# Design review: an antibody Fv against an ArsR family transcriptional regulator

The target is an ArsR family transcriptional regulator.

Target sequence (residues unprefixed below): MTDLPHPTRDEIRIEAVLHALADPVRLQLVRALAEVPDDAEGMACGAVDLPISKSTRTHHIRTLREAGVVRVRPKGTIRFTTLRRDDLDALYPGMLDGILAAKH

Starting Fv (heavy chain H:, light chain L:, each numbered sequentially): VH: QVELVQSGAEVKKPGESLKISCKGSGYTFKFYAIGWVRQAPGKGLEWMGIIYTYISSARYSPSFQGQVTISADKSISTAYLQWSSLKASDTAMYYCARGNITDLTSVLDYWGQGTLVTVSS VL: DIALTQPASVSGSPGQSITISCTGTSSDVGDMDNLSWYQQHPGKAPKLMIYEASKRPSGVSNRFSGSKSGNTASLTISGLQAEDEADYYCSSVDDEGVRFVFGGGTKLTVL

Computed backbone of the complex, before any changes:
Amino acid sequence: MTDLPHPTRDEIRIEAVLHALADPVRLQLVRALAEVPDDAEGMACGAVDLPISKSTRTHHIRTLREAGVVRVRPKGTIRFTTLRRDDLDALYPGMLDGILAAKH
Amino acid sequence: QVELVQSGAEVKKPGESLKISCKGSGYTFKFYAIGWVRQAPGKGLEWMGIIYTYISSARYSPSFQGQVTISADKSISTAYLQWSSLKASDTAMYYCARGNITDLTSVLDYWGQGTLVTVSS
Amino acid sequence: DIALTQPASVSGSPGQSITISCTGTSSDVGDMDNLSWYQQHPGKAPKLMIYEASKRPSGVSNRFSGSKSGNTASLTISGLQAEDEADYYCSSVDDEGVRFVFGGGTKLTVL
Repeated sequence: MTDLPHPTRDEIRIEAVLHALADPVRLQLVRALAEVPDDAEGMACGAVDLPISKSTRTHHIRTLREAGVVRVRPKGTIRFTTLRRDDLDALYPGMLDGILAAKH
Repeated sequence: QVELVQSGAEVKKPGESLKISCKGSGYTFKFYAIGWVRQAPGKGLEWMGIIYTYISSARYSPSFQGQVTISADKSISTAYLQWSSLKASDTAMYYCARGNITDLTSVLDYWGQGTLVTVSS
Repeated sequence: DIALTQPASVSGSPGQSITISCTGTSSDVGDMDNLSWYQQHPGKAPKLMIYEASKRPSGVSNRFSGSKSGNTASLTISGLQAEDEADYYCSSVDDEGVRFVFGGGTKLTVL
């Protein structure tokens, strides 16, 4: 019950996902999340070294969460973030892998 | 049997470079962070920074940003703390410690023995 | 900025209980849920005594307990013994997992 609100798989909409991914900072965050080992609980939101304010980082994570791209779980005062790869692969086969492979 | 072994004591002159090491064993290195903590003679503990080894991302306390470099080589389970130009004020004991980033934030559950760095003319 | 304030020193007699406080001065530190305590004897590396405000790692005596209320965490040592004489540090981290801080340390003297 302490989890932040997230859309269910059925509530995820492609236009929200595409909008959430249409930003260079959010793409950088998603690429970093793709490197996290599968059996880890996630990535602390501050772990990626980005030259942005705390409030800007929080807004980017919220945008990804509300679109259904990531799941955010609090542990104490730290928020940990994982990709919702299973959900996105089920809804949009091949989409996430194609985006992660993009160079430009 | 988690163990962090640091490189030996150093005596340096101002302006010299230095890289000290912290080798972890007895656990899966890439699943934990390594933090670096400074203790000047007679003074308290100071956080310098942390490296999230799984993405090789180092984050620094504001007082140390631009003053040191934290890095890791996962293939040999080793973290590093590095100065390009030492100052006399860098004389201190330097500890590495393992952080459990996934469950227990700010927890440094295992500590290295410390590396004494002395910088004097 | 994140800051943790501890008293510079505390003292007690063998067998007594003492409490060391740690007070957060920044809203970014939160409610002390991730507060940890470290013991350091002279010439030695620090040792984790309490994590998550009140939890003890394996091998730490139950004479050491932690609690919190608001922005203040407390380390209580009951049945004080001579070997408890050491420096004690609290530590916390911000909600991004990036900015870590130690308190200034408290010297415990056993008289």

Every judgment of binding here comes from assessing predicted complexes, so structures and outcomes alike are computed, not measured.

## Round 1: proline in place of H:Ile55, glutamate in place of L:Asp95, alanine in place of L:Glu96

H:Ile55 rests against the target's Glu35, Ala47 and Val48, and L:Asp95 forms a salt bridge with Lys54. L:Glu96 touches Cys45 and Lys54, pairs with Arg57 and shares a backbone hydrogen bond with Gly46. The variant ranks worse than the start. No reliable binding pose is predicted; both proline's backbone restriction and alanine's lack of charge could contribute.

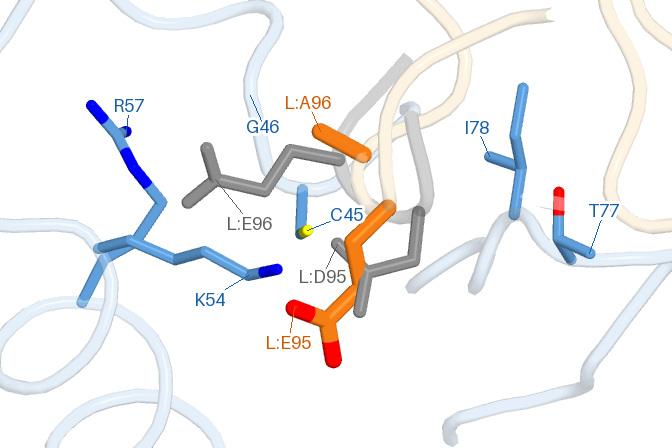
Alanine in place of L:Glu96 and glutamate in place of L:Asp95 (old gray, new orange) are overlaid on the earlier pose near target Lys54 and Arg57 (blue). Dashes in these pictures mark polar contacts in a single prediction; the text goes by what most predictions agree on, which may be fewer bonds.

## Round 2: aspartate in place of L:Glu96

This mutation shortens the acid that pairs with Arg57. The predicted effect is negative. The Fv's placement becomes uncertain, perhaps because aspartate cannot reproduce glutamate's reach in this version of the loop.

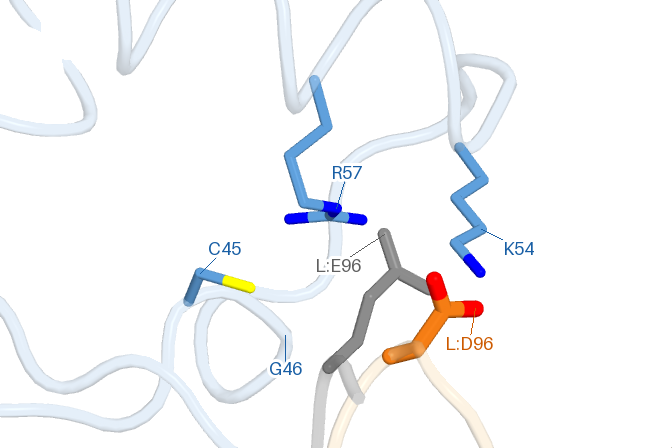
Aspartate in place of L:Glu96 is overlaid on the earlier pose near target Gly46 and Arg57.

## Round 3: isoleucine in place of L:Glu96

The same CDR-L3 glutamate, lying against Cys45 and Lys54, becomes a branched hydrocarbon. This ranks worse than the start. No convincing pose emerges, possibly because isoleucine's side chain offers neither charge nor hydrogen bonds.

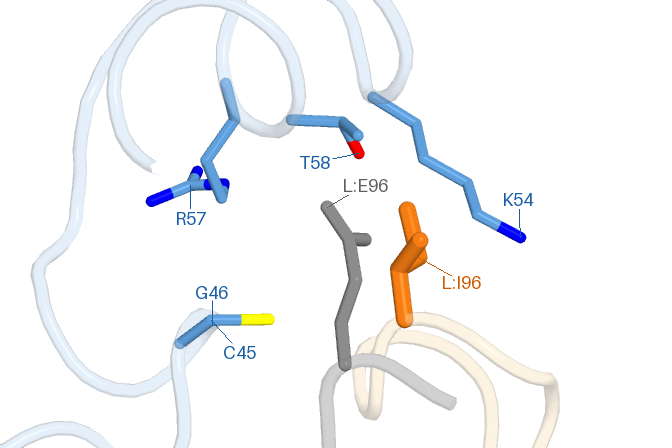
Isoleucine in place of L:Glu96 is overlaid on the earlier pose near target Cys45, Lys54 and Arg57.

## Round 4: phenylalanine in place of H:Arg59

In CDR-H2, H:Arg59 hydrogen-bonds to the Gly46 and Val48 backbone and pairs with Asp49, although it lies near the positively charged Arg57. Replacing it has a negative predicted effect. The complex is poorly defined, suggesting that arginine's polar contacts outweigh any repulsion.

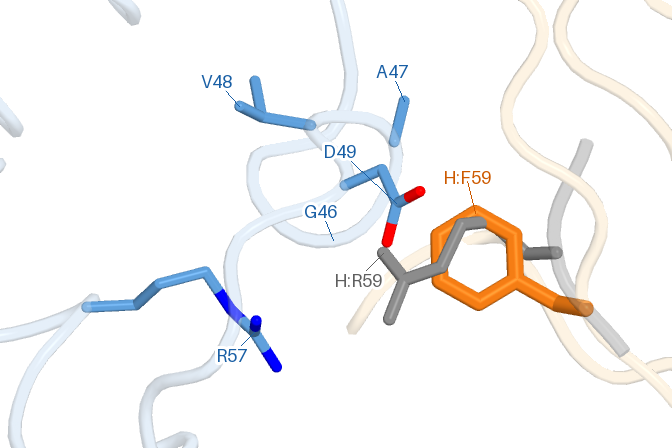
Phenylalanine in place of H:Arg59 is shown with target Gly46, Val48 and Asp49.

## Round 5: asparagine in place of L:Asp95

The acid paired with Lys54 becomes a neutral amide of similar size. The design ranks worse. It has no dependable pose, and since shape hardly changes, lost charge is the likely cause.

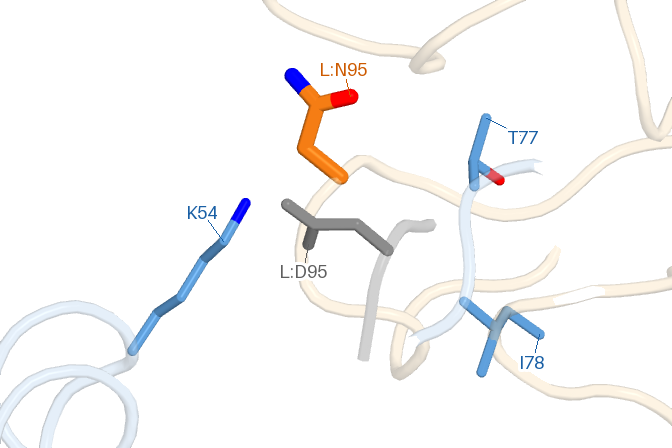
Asparagine in place of L:Asp95 is overlaid on the earlier pose near target Lys54.

## Round 6: phenylalanine in place of H:Tyr54, tryptophan in place of H:Ser57, tyrosine in place of H:Arg59

H:Tyr54 contacts Val36 and Met43, while H:Ser57 and H:Arg59 hydrogen-bond to the backbone from Gly46 to Val48. The predicted effect is negative, so the start remains the best design so far. The variant cannot be placed reliably; bulky rings may disrupt those bonds, though no mutation is isolated.

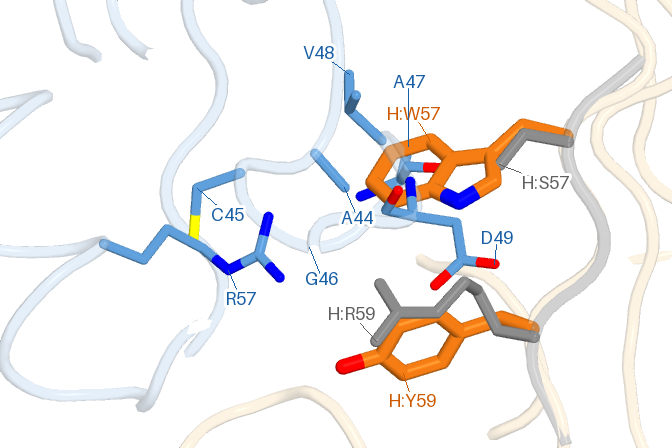
Tyrosine in place of H:Arg59 and tryptophan in place of H:Ser57 are overlaid on the earlier pose near target Gly46 to Asp49.

## Round 7: asparagine in place of H:Phe31

H:Phe31, in CDR-H1, leans on Pro37. The variant ranks better and becomes the best design so far. Asparagine touches the same proline, so the contacts do not explain the gain.

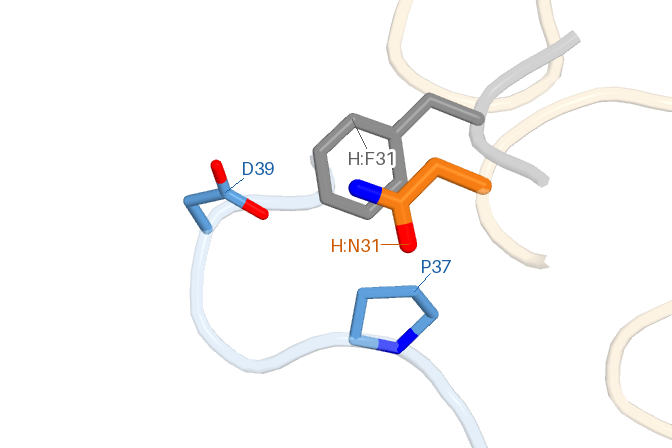
Asparagine in place of H:Phe31 appears beside target Pro37 and Asp39.

## Round 8: lysine in place of H:Asp103, aspartate in place of L:Glu96, alanine in place of L:Gly97

In the best design so far, H:Asp103 only grazes Glu41 and Lys75, L:Glu96 retains its original contacts, and L:Gly97 brushes Ala44 and Ile78. The predicted effect is positive, and all three mutations carry forward.

L:Asp96 gives up the Arg57 salt bridge, instead touching Ala44 and hydrogen-bonding to the backbone of Cys45, Gly46 and Arg79. H:Lys103 and L:Ala97 make only marginal contact. Elsewhere, L:Asp31 gains a hydrogen bond to Thr77, and L:Asn34 one to the Lys75 backbone. Because L:Asp96 alone ranks worse in round 2, its new arrangement probably depends on the other mutations now present.

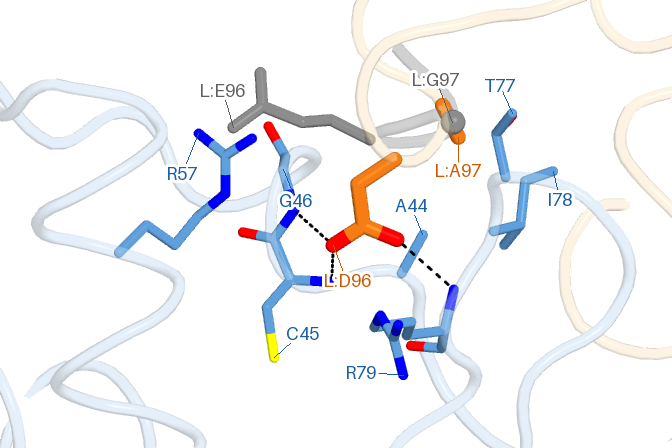
Aspartate in place of L:Glu96 and alanine in place of L:Gly97 appear with target Ala44, Cys45, Gly46 and Arg79.

## Round 9: phenylalanine in place of H:Tyr52, aspartate in place of H:Lys103, serine in place of L:Asn34

H:Tyr52 sits against Ala47, H:Lys103 grazes Glu41, and L:Asn34 bonds to the Lys75 backbone. This combination ranks far worse and is dropped. The pose shifts: H:Phe52 still meets Ala47, but neither H:Asp103 nor L:Ser34 holds a contact, and L:Asp31 loses its Thr77 bond. Weaker CDR-L1 anchoring may contribute, as may the charge reversal.

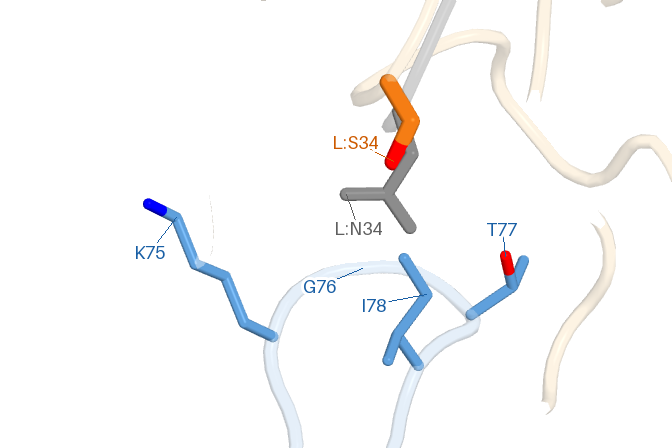
Serine in place of L:Asn34 is shown with target Lys75 to Ile78.

## Round 10: leucine in place of H:Tyr52

The ring against Ala47 gives way to an aliphatic side chain. The predicted effect is negative, so tyrosine stays. Leucine reaches Met43 and Ala47, but H:Ile55 loses Ala47, L:Val98 moves from Gly46 to Ala47, and L:Asp31 loses its Thr77 bond. A ring may support the surrounding contacts better.

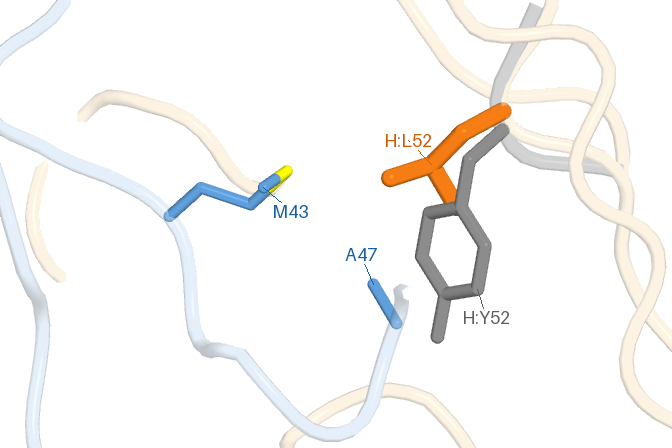
Leucine in place of H:Tyr52 appears beside target Met43 and Ala47.

## Round 11: phenylalanine in place of L:Asn34

L:Asn34 hydrogen-bonds to the Lys75 backbone. The ranking is essentially unchanged, and asparagine is retained. Phenylalanine lies against Lys75 and Ile78, which may offset losing both that bond and the one between L:Asp31 and Thr77.

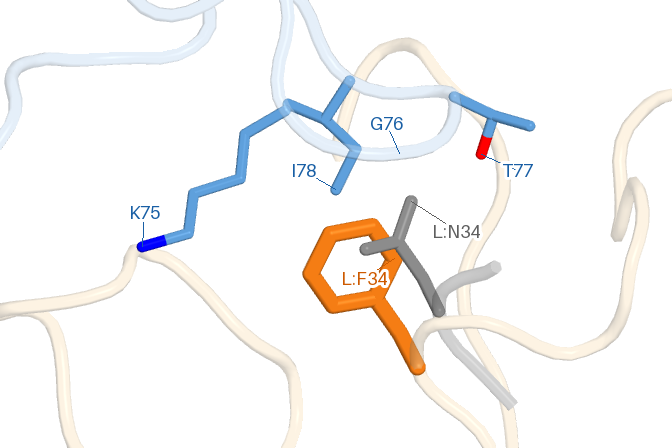
Phenylalanine in place of L:Asn34 is shown with target Lys75 and Ile78.

## Round 12: threonine in place of H:Ile101

H:Ile101, in CDR-H3, has only a glancing contact with Gly42. The predicted effect is positive, making this the best design so far. Threonine itself merely brushes Gly42 and Phe80, but H:Thr102 gains a backbone-to-backbone hydrogen bond with Gly42, H:Lys103 reaches Asp39, and H:Ile55 meets Met43. The smaller, more polar residue probably helps indirectly, letting the loop settle against the target.

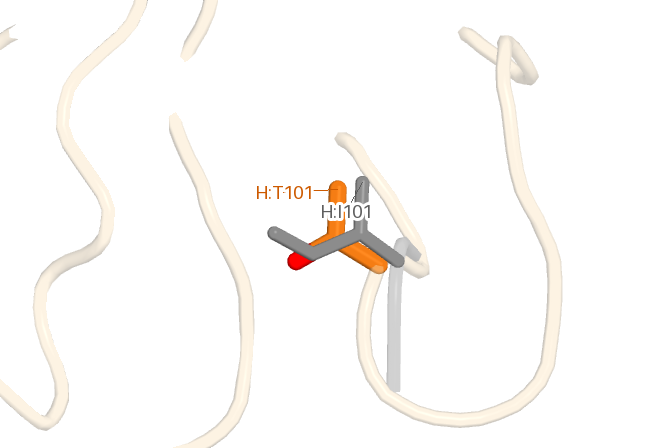
Threonine in place of H:Ile101 is shown with no target residue near enough to draw.

## Round 13: leucine in place of L:Asn34

The amide bonded to the Lys75 backbone becomes a similarly sized hydrocarbon. The variant ranks worse and is set aside. Leucine contacts Lys75 and Ile78, while H:Lys103 loses its Asp39 packing and Lys75 bond, and L:Lys55 approaches the like-charged Lys75. Since phenylalanine is tolerated in round 11, these knock-on changes may matter more than the missing amide.

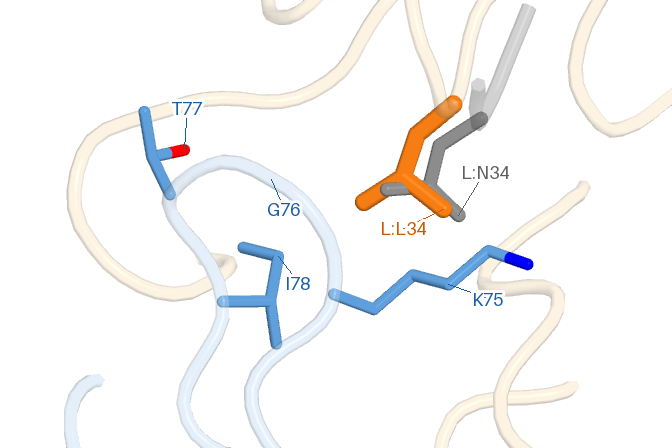
Leucine in place of L:Asn34 appears with target Lys75 and Ile78.

## Round 14: phenylalanine in place of H:Tyr52

The ring on Ala47 loses only its hydroxyl. The predicted effect is neutral, and the mutation is not kept. Phenylalanine preserves that contact, while H:Leu104 gains packing and H:Thr105 loses some. Alongside round 10, this suggests that the ring matters more than the hydroxyl.

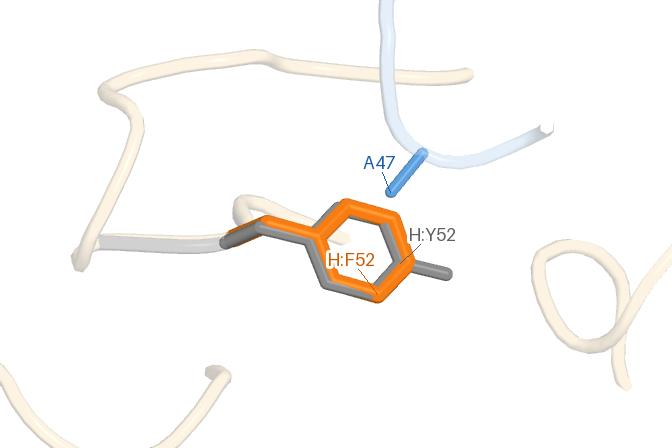
Phenylalanine in place of H:Tyr52 appears beside target Ala47.

## Round 15: glutamine in place of H:Lys103

H:Lys103 now forms a salt bridge with Asp39 and a backbone hydrogen bond to Lys75. Glutamine ranks worse, so lysine stays. The new residue only skims Asp39, Ala40 and Glu41, and L:Asp95 loses a salt bridge with Arg57. This acidic target loop appears to favor a positive charge.

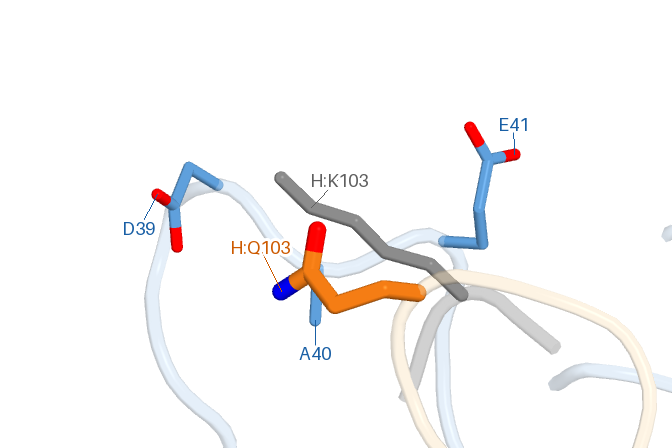
Glutamine in place of H:Lys103 is shown with target Asp39, Ala40 and Glu41.

## Round 16: leucine in place of H:Thr53

H:Thr53 lies in CDR-H2 without consistently touching the target. The variant ranks about level, and threonine remains. Leucine makes no lasting contact either, which probably explains the tolerance.

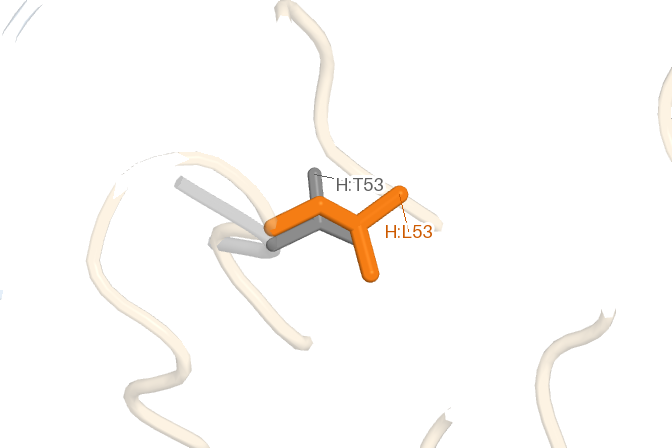
Leucine in place of H:Thr53 is shown with no target residue within drawing range.

## Round 17: tyrosine in place of H:Arg59

H:Arg59 still bonds to the Gly46 and Val48 backbone and lies against Ala47 and Asp49. The predicted effect is strongly negative, and arginine is kept. As in rounds 4 and 6, no trustworthy pose results, probably because an aromatic side chain cannot reproduce the guanidinium group's hydrogen bonding.

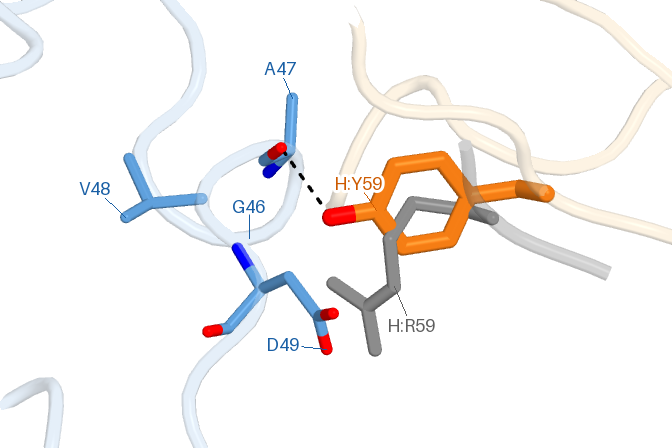
Tyrosine in place of H:Arg59 appears with target Gly46 to Asp49.

## Round 18: methionine in place of H:Thr102, serine in place of L:Asp33, isoleucine in place of L:Asp96

H:Thr102 touches Pro37 and Ala40 and shares backbone hydrogen bonds with Glu41 and Gly42. L:Asp33 contacts Gly76, and L:Asp96 bonds to the Cys45, Gly46 and Arg79 backbone. The combination ranks far worse and is discarded.

Methionine keeps only Ala40 and Glu41, serine disengages, and isoleucine rests on Cys45 and Lys54 without aspartate's bonds. H:Arg59 also loses its Val48 bond. Lost hydrogen bonding is a plausible cause, though the individual effects cannot be separated.

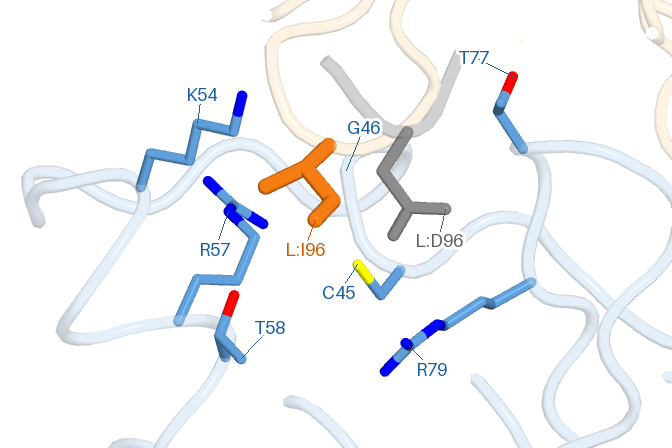
Isoleucine in place of L:Asp96 is shown with target Cys45, Gly46, Lys54 and Arg79.

## The resulting design and what the target favors

The round 12 design is best overall, ranking far better than the start with a confidently predicted interface. It carries H:Asn31, H:Thr101, H:Lys103, L:Asp96 and L:Ala97.

Final sequence: VH: QVELVQSGAEVKKPGESLKISCKGSGYTFKNYAIGWVRQAPGKGLEWMGIIYTYISSARYSPSFQGQVTISADKSISTAYLQWSSLKASDTAMYYCARGNTTKLTSVLDYWGQGTLVTVSS VL: DIALTQPASVSGSPGQSITISCTGTSSDVGDMDNLSWYQQHPGKAPKLMIYEASKRPSGVSNRFSGSKSGNTASLTISGLQAEDEADYYCSSVDDDAVRFVFGGGTKLTVL

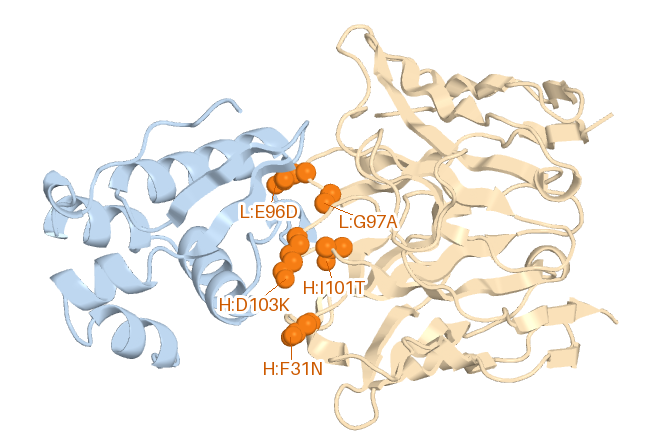
The final complex shows the target in pale blue and the Fv in pale orange, with side chains that differ from the start as orange spheres.

The predictions favor a binder that hydrogen-bonds to the target's backbone from Cys45 to Val48, using H:Arg59, H:Ser57 and L:Asp96, the last supported only alongside its accompanying mutations. They also favor complementary charges: H:Lys103 facing Asp39, and L:Asp95 facing Lys54 and Arg57.

Modelled packing comes from an aromatic ring at H:52 against Ala47, hydrophobic H:Tyr54 and H:Ile55 around Met43, and H:Thr105 and L:Val93 on Ile78. Smaller polar residues are preferred at H:31 and H:101, the latter apparently helping H:Thr102 pair with the target's backbone. Near Lys75, L:34 accepts asparagine or phenylalanine.

The predictions argue against aromatics at H:59, hydrophobic residues at L:96, neutral amides at L:95 or H:103, and leucine at H:52 or L:34.